The target was large ribosomal subunit protein uL18 from Mycoplasma.

Target sequence: MTSKRELLKRRHKRILKSVKRGNEHIRLRITKTNSHVYAQALDDAQQKTIASSSSLSLKLANGNKENCILLAKDLSKRLKALNIDRLVLDRGGHKYHGRIAVIADILREEGIKI

Starting antibody Fv, numbered sequentially along each chain: VH: QVQLQESGPGLVKPSETLSLTCTVSGFSPSSPAVHWVRQAPGKGLEWLGVILPGRNTFYNTPFTSRLTISVDTSKNQFSLKLSSVTAADTAVYYCARAARFALDHWGQGTLVTVSS VL: EIVLTQSPDFQSVTPKEKVTITCRASQSVSTDLHWYQQKPDQSPKLLIKHATTLQSGIPSRFSGSGSGTDFTLTINSLEAEDAATYYCQQAFILPYTFGQGTKLEIK

Modelled complex:
């Protein structure tokens, strides 16, 4: 009989394995605060942020959906300078909508595969 | 091959709602973004709004209270609704596909006249 | 809102001459500026994207330059079929905006 904790542990392990596969995969993490939105390209093999942008670093008044367009364009420019053309979205279980969807849609429009 | 075609009534009475459909083929309506642009007779181009693949919409400031852009992916159709129209809304209305933020394919346009 | 001002508003030109149309933005739009051609009773057609990139199928006599606030569309050897109205458009900051247009006619 498999405990609930054991099932969650197996699910978590599968998720981590799929996200960390491939030397080419860089994760896109989006963080929202009350005031701003942050987007990071993360390389788990190096445990390092390799590119980032935010409504704060761009000196925007807030992290609304319109400003998410600007930060996504800025992040795409930084990724292209590093010859990175593919990301894996790290939603952390959140739905694909709102500001997360805006950022992902704009990155795809700029030619980044997500 | 990519095609967009606007359709709807050519005449709308003042205070009523203008309702247009953009039927697309040659690309998935779930990617890419689709924009709406209008042009009053003898005037320049005016950007109205956009719907992104994730269905987020953004509207030009004067239209935020009157404009609705939507998509029905099962019908390959985008829709525009503009409420409370006046003679100033008389224009040719275009839908256009964006590729990397450039409008690379446009419909033929449909003239909408707002008149009593 | 970013205002795009084109110059000139109108120009009458001789075939085979070089034509230059400018677009000035009220604030920087980076390279997110596009050029469209519109012939009478037709939809606009994309000519140049991202300030400098020629759209597929557009003749090489068309070129674009600039970044930031000052942009130029050039037609190196004008042909009769190039008689049209030309618009610049910024797609950097919402709301996206068009220039007022430049009408070219053939002498």
């Amino acid at each position: 009989m498999t405990s609930k904790r054991e099932l969650l542990k197996r699910r978590h392990k599968r998720i981590l394995k799929s996200v960390k596969r491939g030397n080419e995969h860089i994760r896109l993490r989006i963080t929202k605060t009350n005031s701003h939105v942050y987007a990071q390209a993360l390389d788990d093999a190096q445990q390092k942020t390799i590119a980032s942008s935010s409504s704060l670093s761009l000196k925007l008044a807030n992290g609304n959906k319109e400003n998410c367009i600007l930060l996504a364009k800025d992040l795409s420019k930084r990724l292209k300078a590093l010859n990175i053309d593919r990301l894996v979205l790290d939603r952390g279980g959140h739905k694909y909508h709102g500001r997360i969807a805006v950022i992902a849609d704009i990155l795809r429009e700029e030619g980044i595969k997500i | 091959q990519v095609q967009l075609q606007e359709s709807g009534p050519g005449l709308v009475k003042p205070s009523e709602t203008l309702s247009l459909t953009c039927t697309v083929s040659g690309f998935s309506p779930s990617s890419p973004a689709v924009h709406w642009v209008r042009q009053a007779p003898g005037k320049g181009l005016e950007w109205l709004g956009v719907i992104l693949p994730g269905r987020n919409t953004f509207y030009n400031t004067p239209f935020t209270s009157r404009l609705t852009i939507s998509v029905d992916t099962s019908k390959n159709q985008f829709s525009l609704k503009l409420s409370s129209v006046t003679a100033a809304d008389t224009a040719v209305y275009y839908c256009a596909r964006a590729a990397r933020f450039a409008l690379d394919h446009w419909g033929q346009g449909t003239l909408v006249t707002v008149s009593s | 809102e970013i205002v795009l001002t084109q110059s000139p508003d109108f120009q009458s030109v001789t075939p085979k001459e070089k034509v230059t149309i400018t677009c000035r933005a009220s604030q920087s739009v980076s390279t997110d500026l596009h050029w469209y051609q519109q012939k009478p009773d037709q939809s606009p057609k994309l000519l140049i994207k991202h300030a400098t990139t020629l759209q597929s199928g557009i003749p090489s006599r068309f070129s674009g330059s600039g970044s930031g606030t000052d942009f130029t569309l050039t037609i190196n050897s004008l042909e009769a079929e190039d008689a049209a109205t030309y618009y610049c458009q910024q797609a950097f900051i919402l709301p996206y905006t068009f220039g007022q247009g430049t009408k070219l006619e053939i002498k």

Nothing was tested at the bench, so all structures and effects on binding are a model's predictions.

The first candidate combined heavy Leu52→Ile with light Leu94→Phe, and the modelled interface deteriorated sharply. In the starting design, which served as the reference, heavy Leu52 lay against target Val102, Asp105 and Ile106, and light Leu94 against target Glu66 and Ile69. Altered branching or added bulk may have fitted these helical surfaces poorly, but no reliable pose emerged.

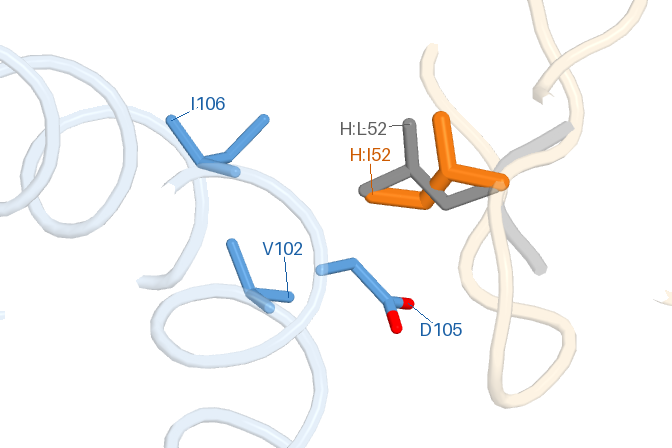
Heavy Leu52→Ile laid onto the reference pose, with the old side chain gray, the new one orange and target Val102, Asp105 and Ile106 blue. Throughout, dashed lines are the polar contacts of just the one model drawn; some don't hold up in repeat predictions, and the text doesn't count them.

Heavy Leu52→Tyr with heavy Asn56→Pro was predicted to be severely damaging. Asn56, in CDR-H2, had hydrogen-bonded to target Lys65 and the backbone of target Gly98. Proline lacks that side-chain amide, and tyrosine may have crowded the leucine's site, although the model could not place this candidate with confidence.

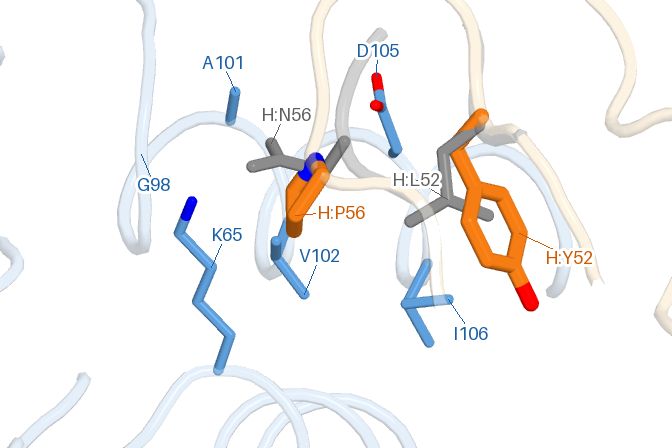
Heavy Asn56→Pro and Leu52→Tyr laid onto the reference pose near target Lys65, Gly98, Val102 and Asp105.

With heavy Gly54→Tyr and heavy Phe101→Asp, predicted affinity decreased steeply. The glycine backbone had bonded to target Asp105, while the CDR-H3 phenylalanine sat among target Lys73, Ile106, Glu109 and Glu110. The new pose was uncertain, but trading that ring for a carboxylate near two glutamates was a plausible cost.

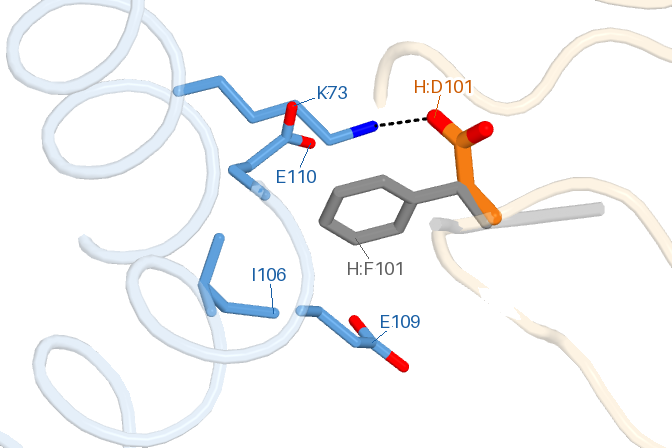
Heavy Phe101→Asp with target Lys73, Ile106, Glu109 and Glu110.

In CDR-L3, light Leu94→Phe plus light Tyr96→Leu greatly underperformed in silico. Leu94 had rested on target Glu66 and Ile69, whereas Tyr96 only grazed target Ile69 and Lys73. Neither candidate with light Phe94 gave a dependable pose, suggesting limited room there, though each carried another replacement.

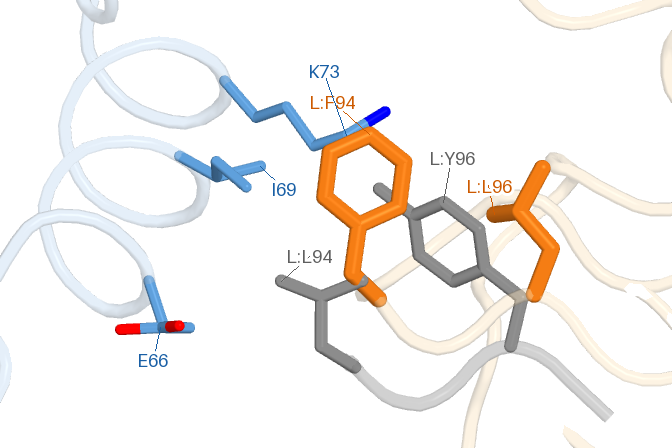
Light Leu94→Phe and Tyr96→Leu with target Glu66, Ile69 and Lys73.

Heavy Leu52→Asn and light Leu94→Met made the modelled interaction much weaker. Both leucines had covered partly hydrophobic patches, around target Val102 and Ile69 respectively. Polar asparagine and longer methionine may have matched these less well, but there was no trustworthy complex to inspect.

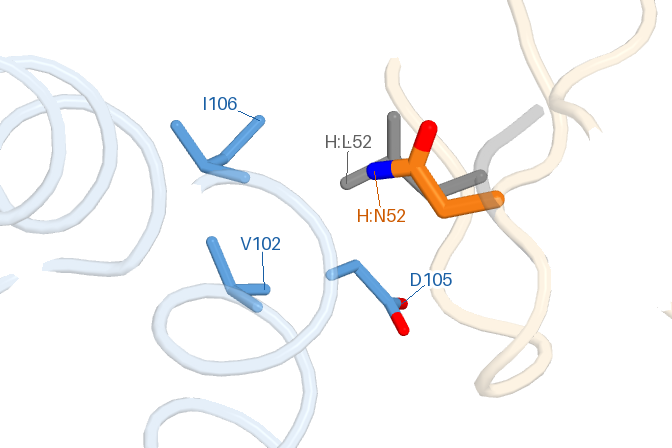
Heavy Leu52→Asn with target Val102, Asp105 and Ile106.

Heavy Phe58→Met paired with light Asp32→Gly was predicted to be damaging. Methionine kept the ring's contacts with target Lys65 and Ile69 but lost those with Glu66 and Val102. Glycine gave up a salt bridge to target Lys73. Neighbouring CDR-H2 packing also thinned, and new hydrogen bonds elsewhere apparently did not compensate.

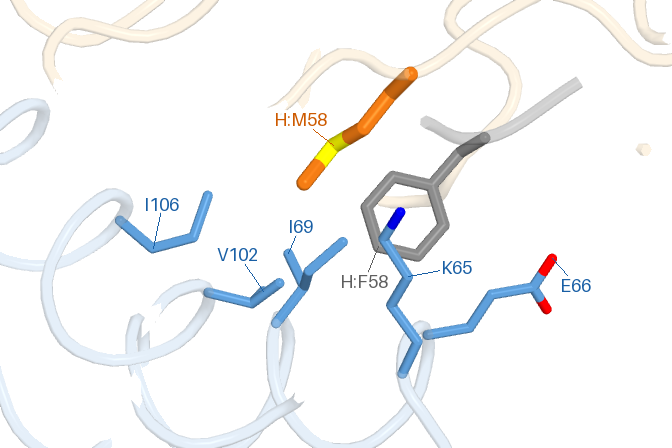
Heavy Phe58→Met with target Lys65, Glu66, Ile69 and Val102.

The next candidate carried heavy Pro32→Tyr and light Ser30→Asp, and the modelled interface improved. Light Ser30 had no stable partner, whereas aspartate in this CDR-L1 position formed a salt bridge with target Lys77. Heavy Pro32 had brushed target Glu109, and its successor made no lasting contact. The charge pair was the more visible explanation, although an indirect effect of the tyrosine remained possible. This candidate became the reference.

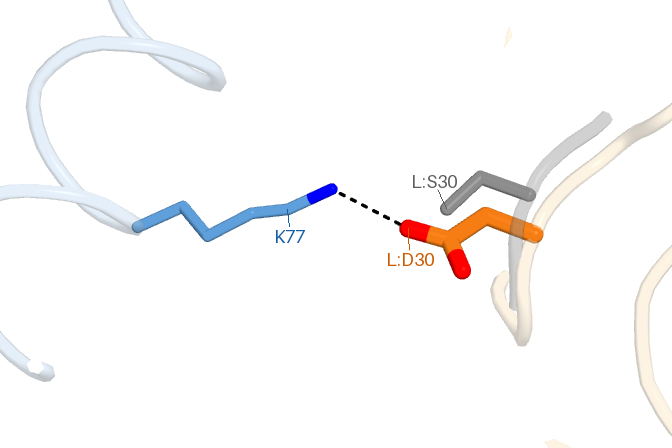
Light Ser30→Asp with target Lys77.

Heavy Gly54→Lys with heavy Phe58→Gly underperformed the new reference in silico by a wide margin. Glycine removed the ring spanning target Lys65, Glu66, Ile69 and Val102. Lysine might seem a natural partner for nearby target Asp105, but it did not rescue this pair, and no convincing pose was found.

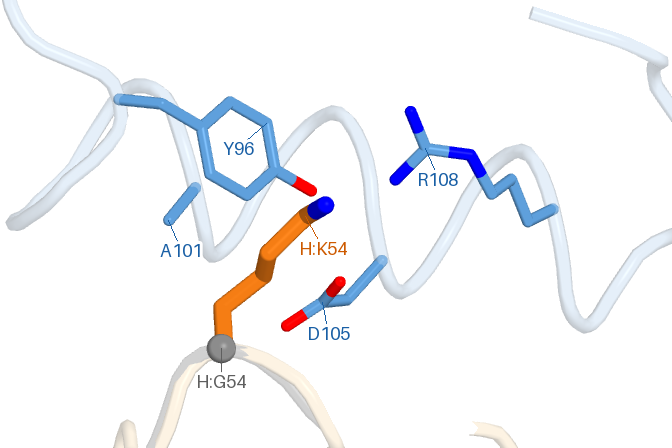
Heavy Gly54→Lys laid onto the reference pose near target Tyr96, Ala101, Asp105 and Arg108.

When heavy Phe101→Asp was combined with light Ile93→Val, predicted affinity decreased greatly. The aspartate kept the backbone hydrogen bond to target Glu109 and gained a salt bridge to target Lys73, while the valine settled against target Leu70. However, the aromatic packing vanished, and the new negative charge sat near target Glu110. Those costs probably outweighed the gains.

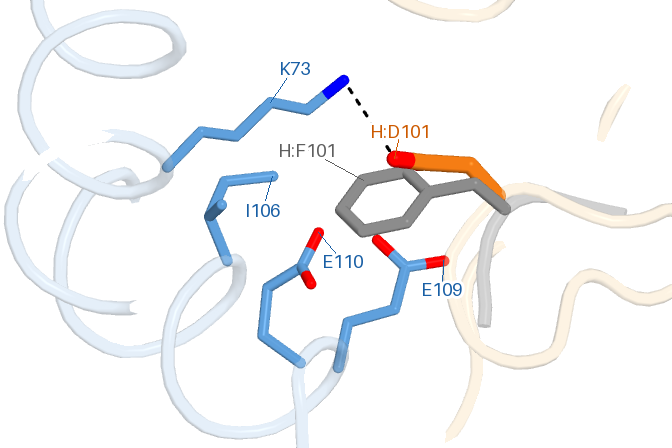
Heavy Phe101→Asp among target Lys73, Ile106, Glu109 and Glu110.

Heavy Phe58→Asp and heavy Ala98→Lys left the modelled interaction far weaker. Ala98 had scarcely reached target Glu109, whereas Phe58 had covered a patch including target Ile69, Val102 and Glu66. Aspartate would be expected to suit that greasy, partly acidic surface poorly, though no reliable pose was available to confirm it.

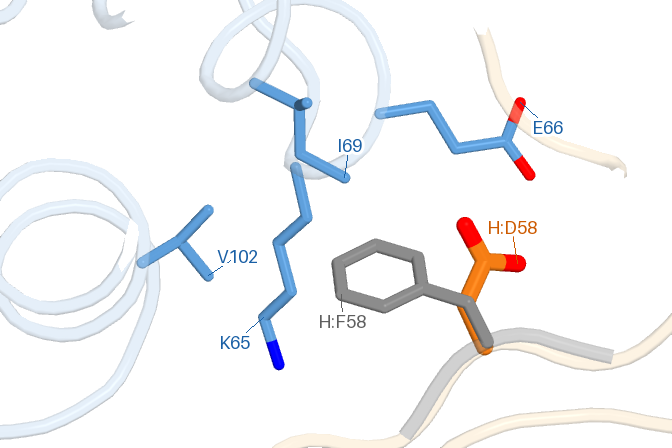
Heavy Phe58→Asp laid onto the reference pose near target Lys65, Glu66, Ile69 and Val102.

Heavy Gly54→Ser together with heavy Ala99→Asn was predicted to be advantageous. Serine preserved the backbone hydrogen bond to target Asp105 and added one from its hydroxyl. Asparagine, like the alanine before it, only skimmed target Glu109, and heavy Asn56 lost its bond to target Gly98. A small donor beside the target's aspartate plausibly helped, though it was not tested alone. Both replacements entered the reference.

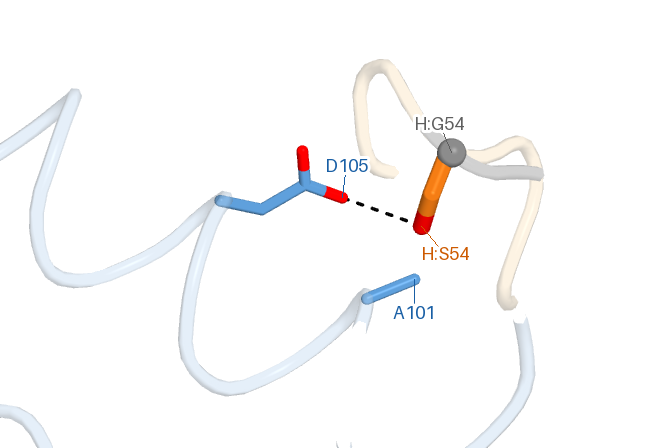
Heavy Gly54→Ser with target Ala101 and Asp105.

With heavy Ala98→Ser and light Asp30→Tyr, predicted affinity was essentially unchanged. Serine turned a marginal contact with target Glu109 into a hydrogen bond, while tyrosine reduced the salt bridge with target Lys77 to a glancing touch. The effects may have cancelled, or both may have been small. The reference was kept.

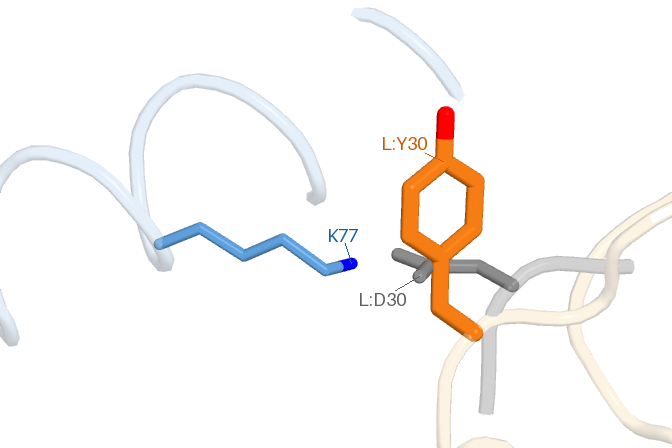
Light Asp30→Tyr with target Lys77.

Heavy Leu52→Ile and heavy Pro53→Leu came next, and the modelled interface deteriorated. Position 52 still lay against target Val102 and Asp105, and position 53 against Asp105, so the contacts did not explain the decline.

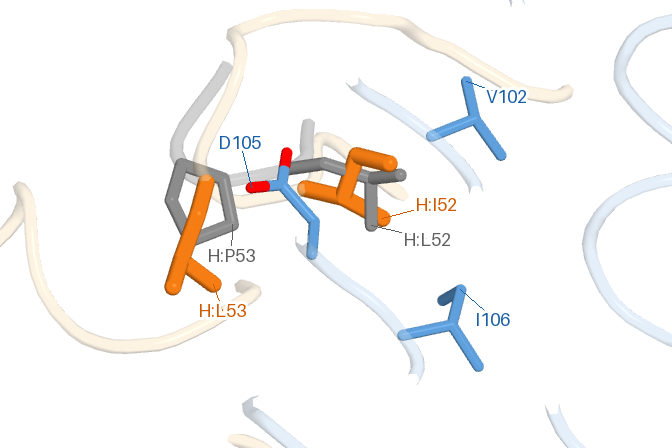
Heavy Leu52→Ile and Pro53→Leu with target Val102, Asp105 and Ile106.

The candidate with heavy Ala33→Lys and light Ile93→Met underperformed in silico. Lysine made a salt bridge with target Glu109, which alanine had hardly reached, and methionine stayed as peripheral to target Leu70 as isoleucine had been. CDR-H3 gained contacts too, but heavy Leu52 came away from target Asp105 and light Leu94 from target Ile69. The new charge pairing may have come at the expense of that packing.

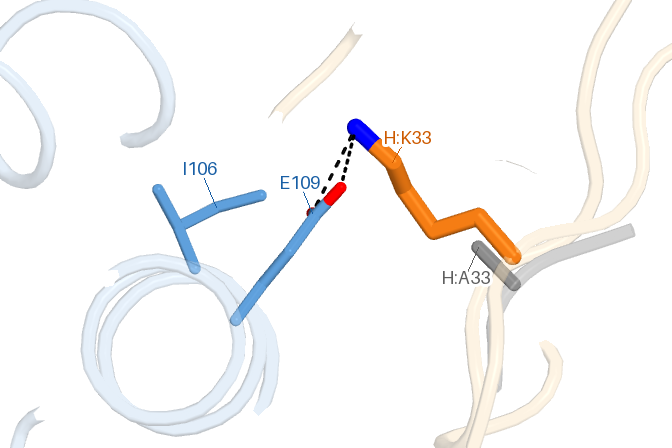
Heavy Ala33→Lys with target Ile106 and Glu109.

With heavy Arg100→His and light Asp32→Tyr, the modelled interaction got stronger. Arginine had bonded to the backbone of target Glu110 but sat near the positive target Lys80. Histidine shed both the bond and the likely repulsion, making only faint contact. Tyrosine exchanged the salt bridge to target Lys73 for packing against Lys73 and Glu110, plus a hydrogen bond to Glu110. The backbone of light Phe92 also bonded to target Lys73. Either replacement could have driven the gain, and both joined the reference.

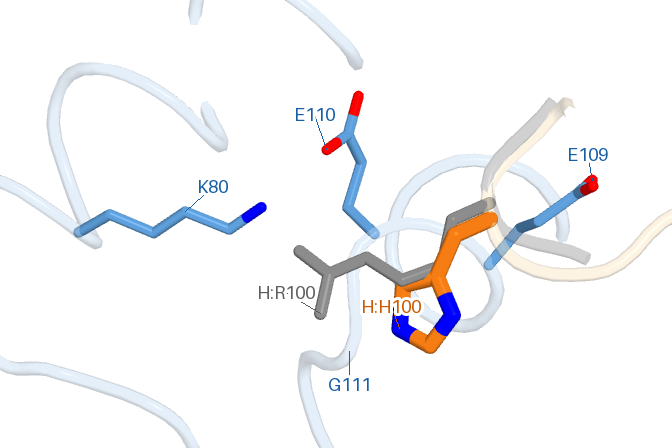
Heavy Arg100→His with target Lys80, Glu109, Glu110 and Gly111.

Light Tyr32→Asn plus light Leu94→Ala was predicted to be tolerated, with no clear gain or loss. Asparagine offered a hydrogen bond to target Lys73 in place of the tyrosine's contacts, and alanine largely withdrew from target Glu66 and Ile69. Light Ile93 now met target Glu66, and heavy Asn56 regained its bond to target Gly98, perhaps making up the difference. Neither replacement was kept.

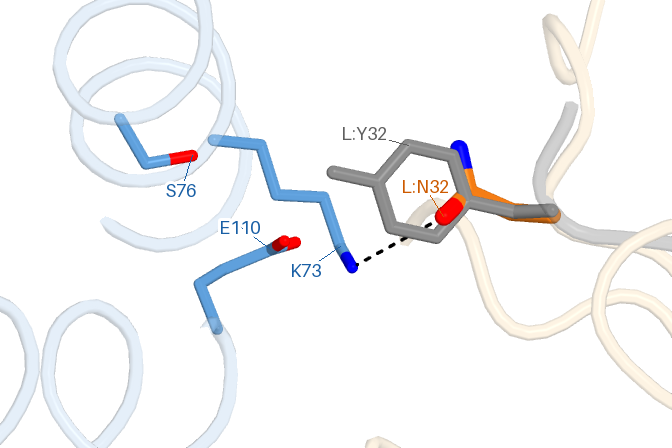
Light Tyr32→Asn with target Lys73, Ser76 and Glu110.

The best design overall carried heavy Pro32→Tyr, Gly54→Ser, Ala99→Asn and Arg100→His, with light Ser30→Asp and Asp32→Tyr. It far outperformed the start in silico, and its interface was modelled with confidence.

Final sequence: VH: QVQLQESGPGLVKPSETLSLTCTVSGFSPSSYAVHWVRQAPGKGLEWLGVILPSRNTFYNTPFTSRLTISVDTSKNQFSLKLSSVTAADTAVYYCARANHFALDHWGQGTLVTVSS VL: EIVLTQSPDFQSVTPKEKVTITCRASQSVDTYLHWYQQKPDQSPKLLIKHATTLQSGIPSRFSGSGSGTDFTLTINSLEAEDAATYYCQQAFILPYTFGQGTKLEIK

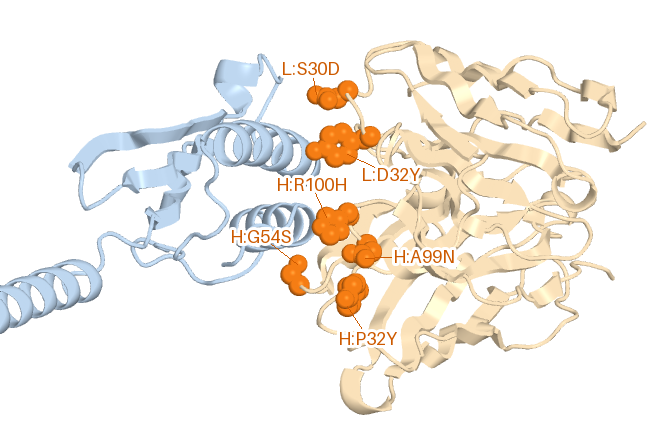
The whole final complex, with the target pale blue, the binder pale orange and side chains that differ from the start as orange spheres.

For this target, the predictions favored aromatic and aliphatic packing across its helices: heavy Phe58 over target Ile69 and Val102, heavy Phe101 among target Lys73, Ile106, Glu109 and Glu110, and heavy Leu52 and Pro53 beside target Asp105. Light Phe92 and Ile93 covered target Leu70. Around that core, they favored matched polar groups: a small hydroxyl at heavy 54 for target Asp105, an amide at heavy 56 for target Lys65, and tyrosine or asparagine at light 32 near target Lys73. An acid at light 30 suited target Lys77 but did not appear essential, and heavy 100 did not need its arginine beside target Lys80.

The predictions disfavored candidates that lost either heavy-chain interface phenylalanine, replaced heavy Leu52, put a large residue at heavy 54, or placed phenylalanine or methionine at light 94, where alanine was tolerated. Because replacements always came in pairs, these preferences remained inferences. Even so, new salt bridges did not rescue the modelled candidates that gave up central packing.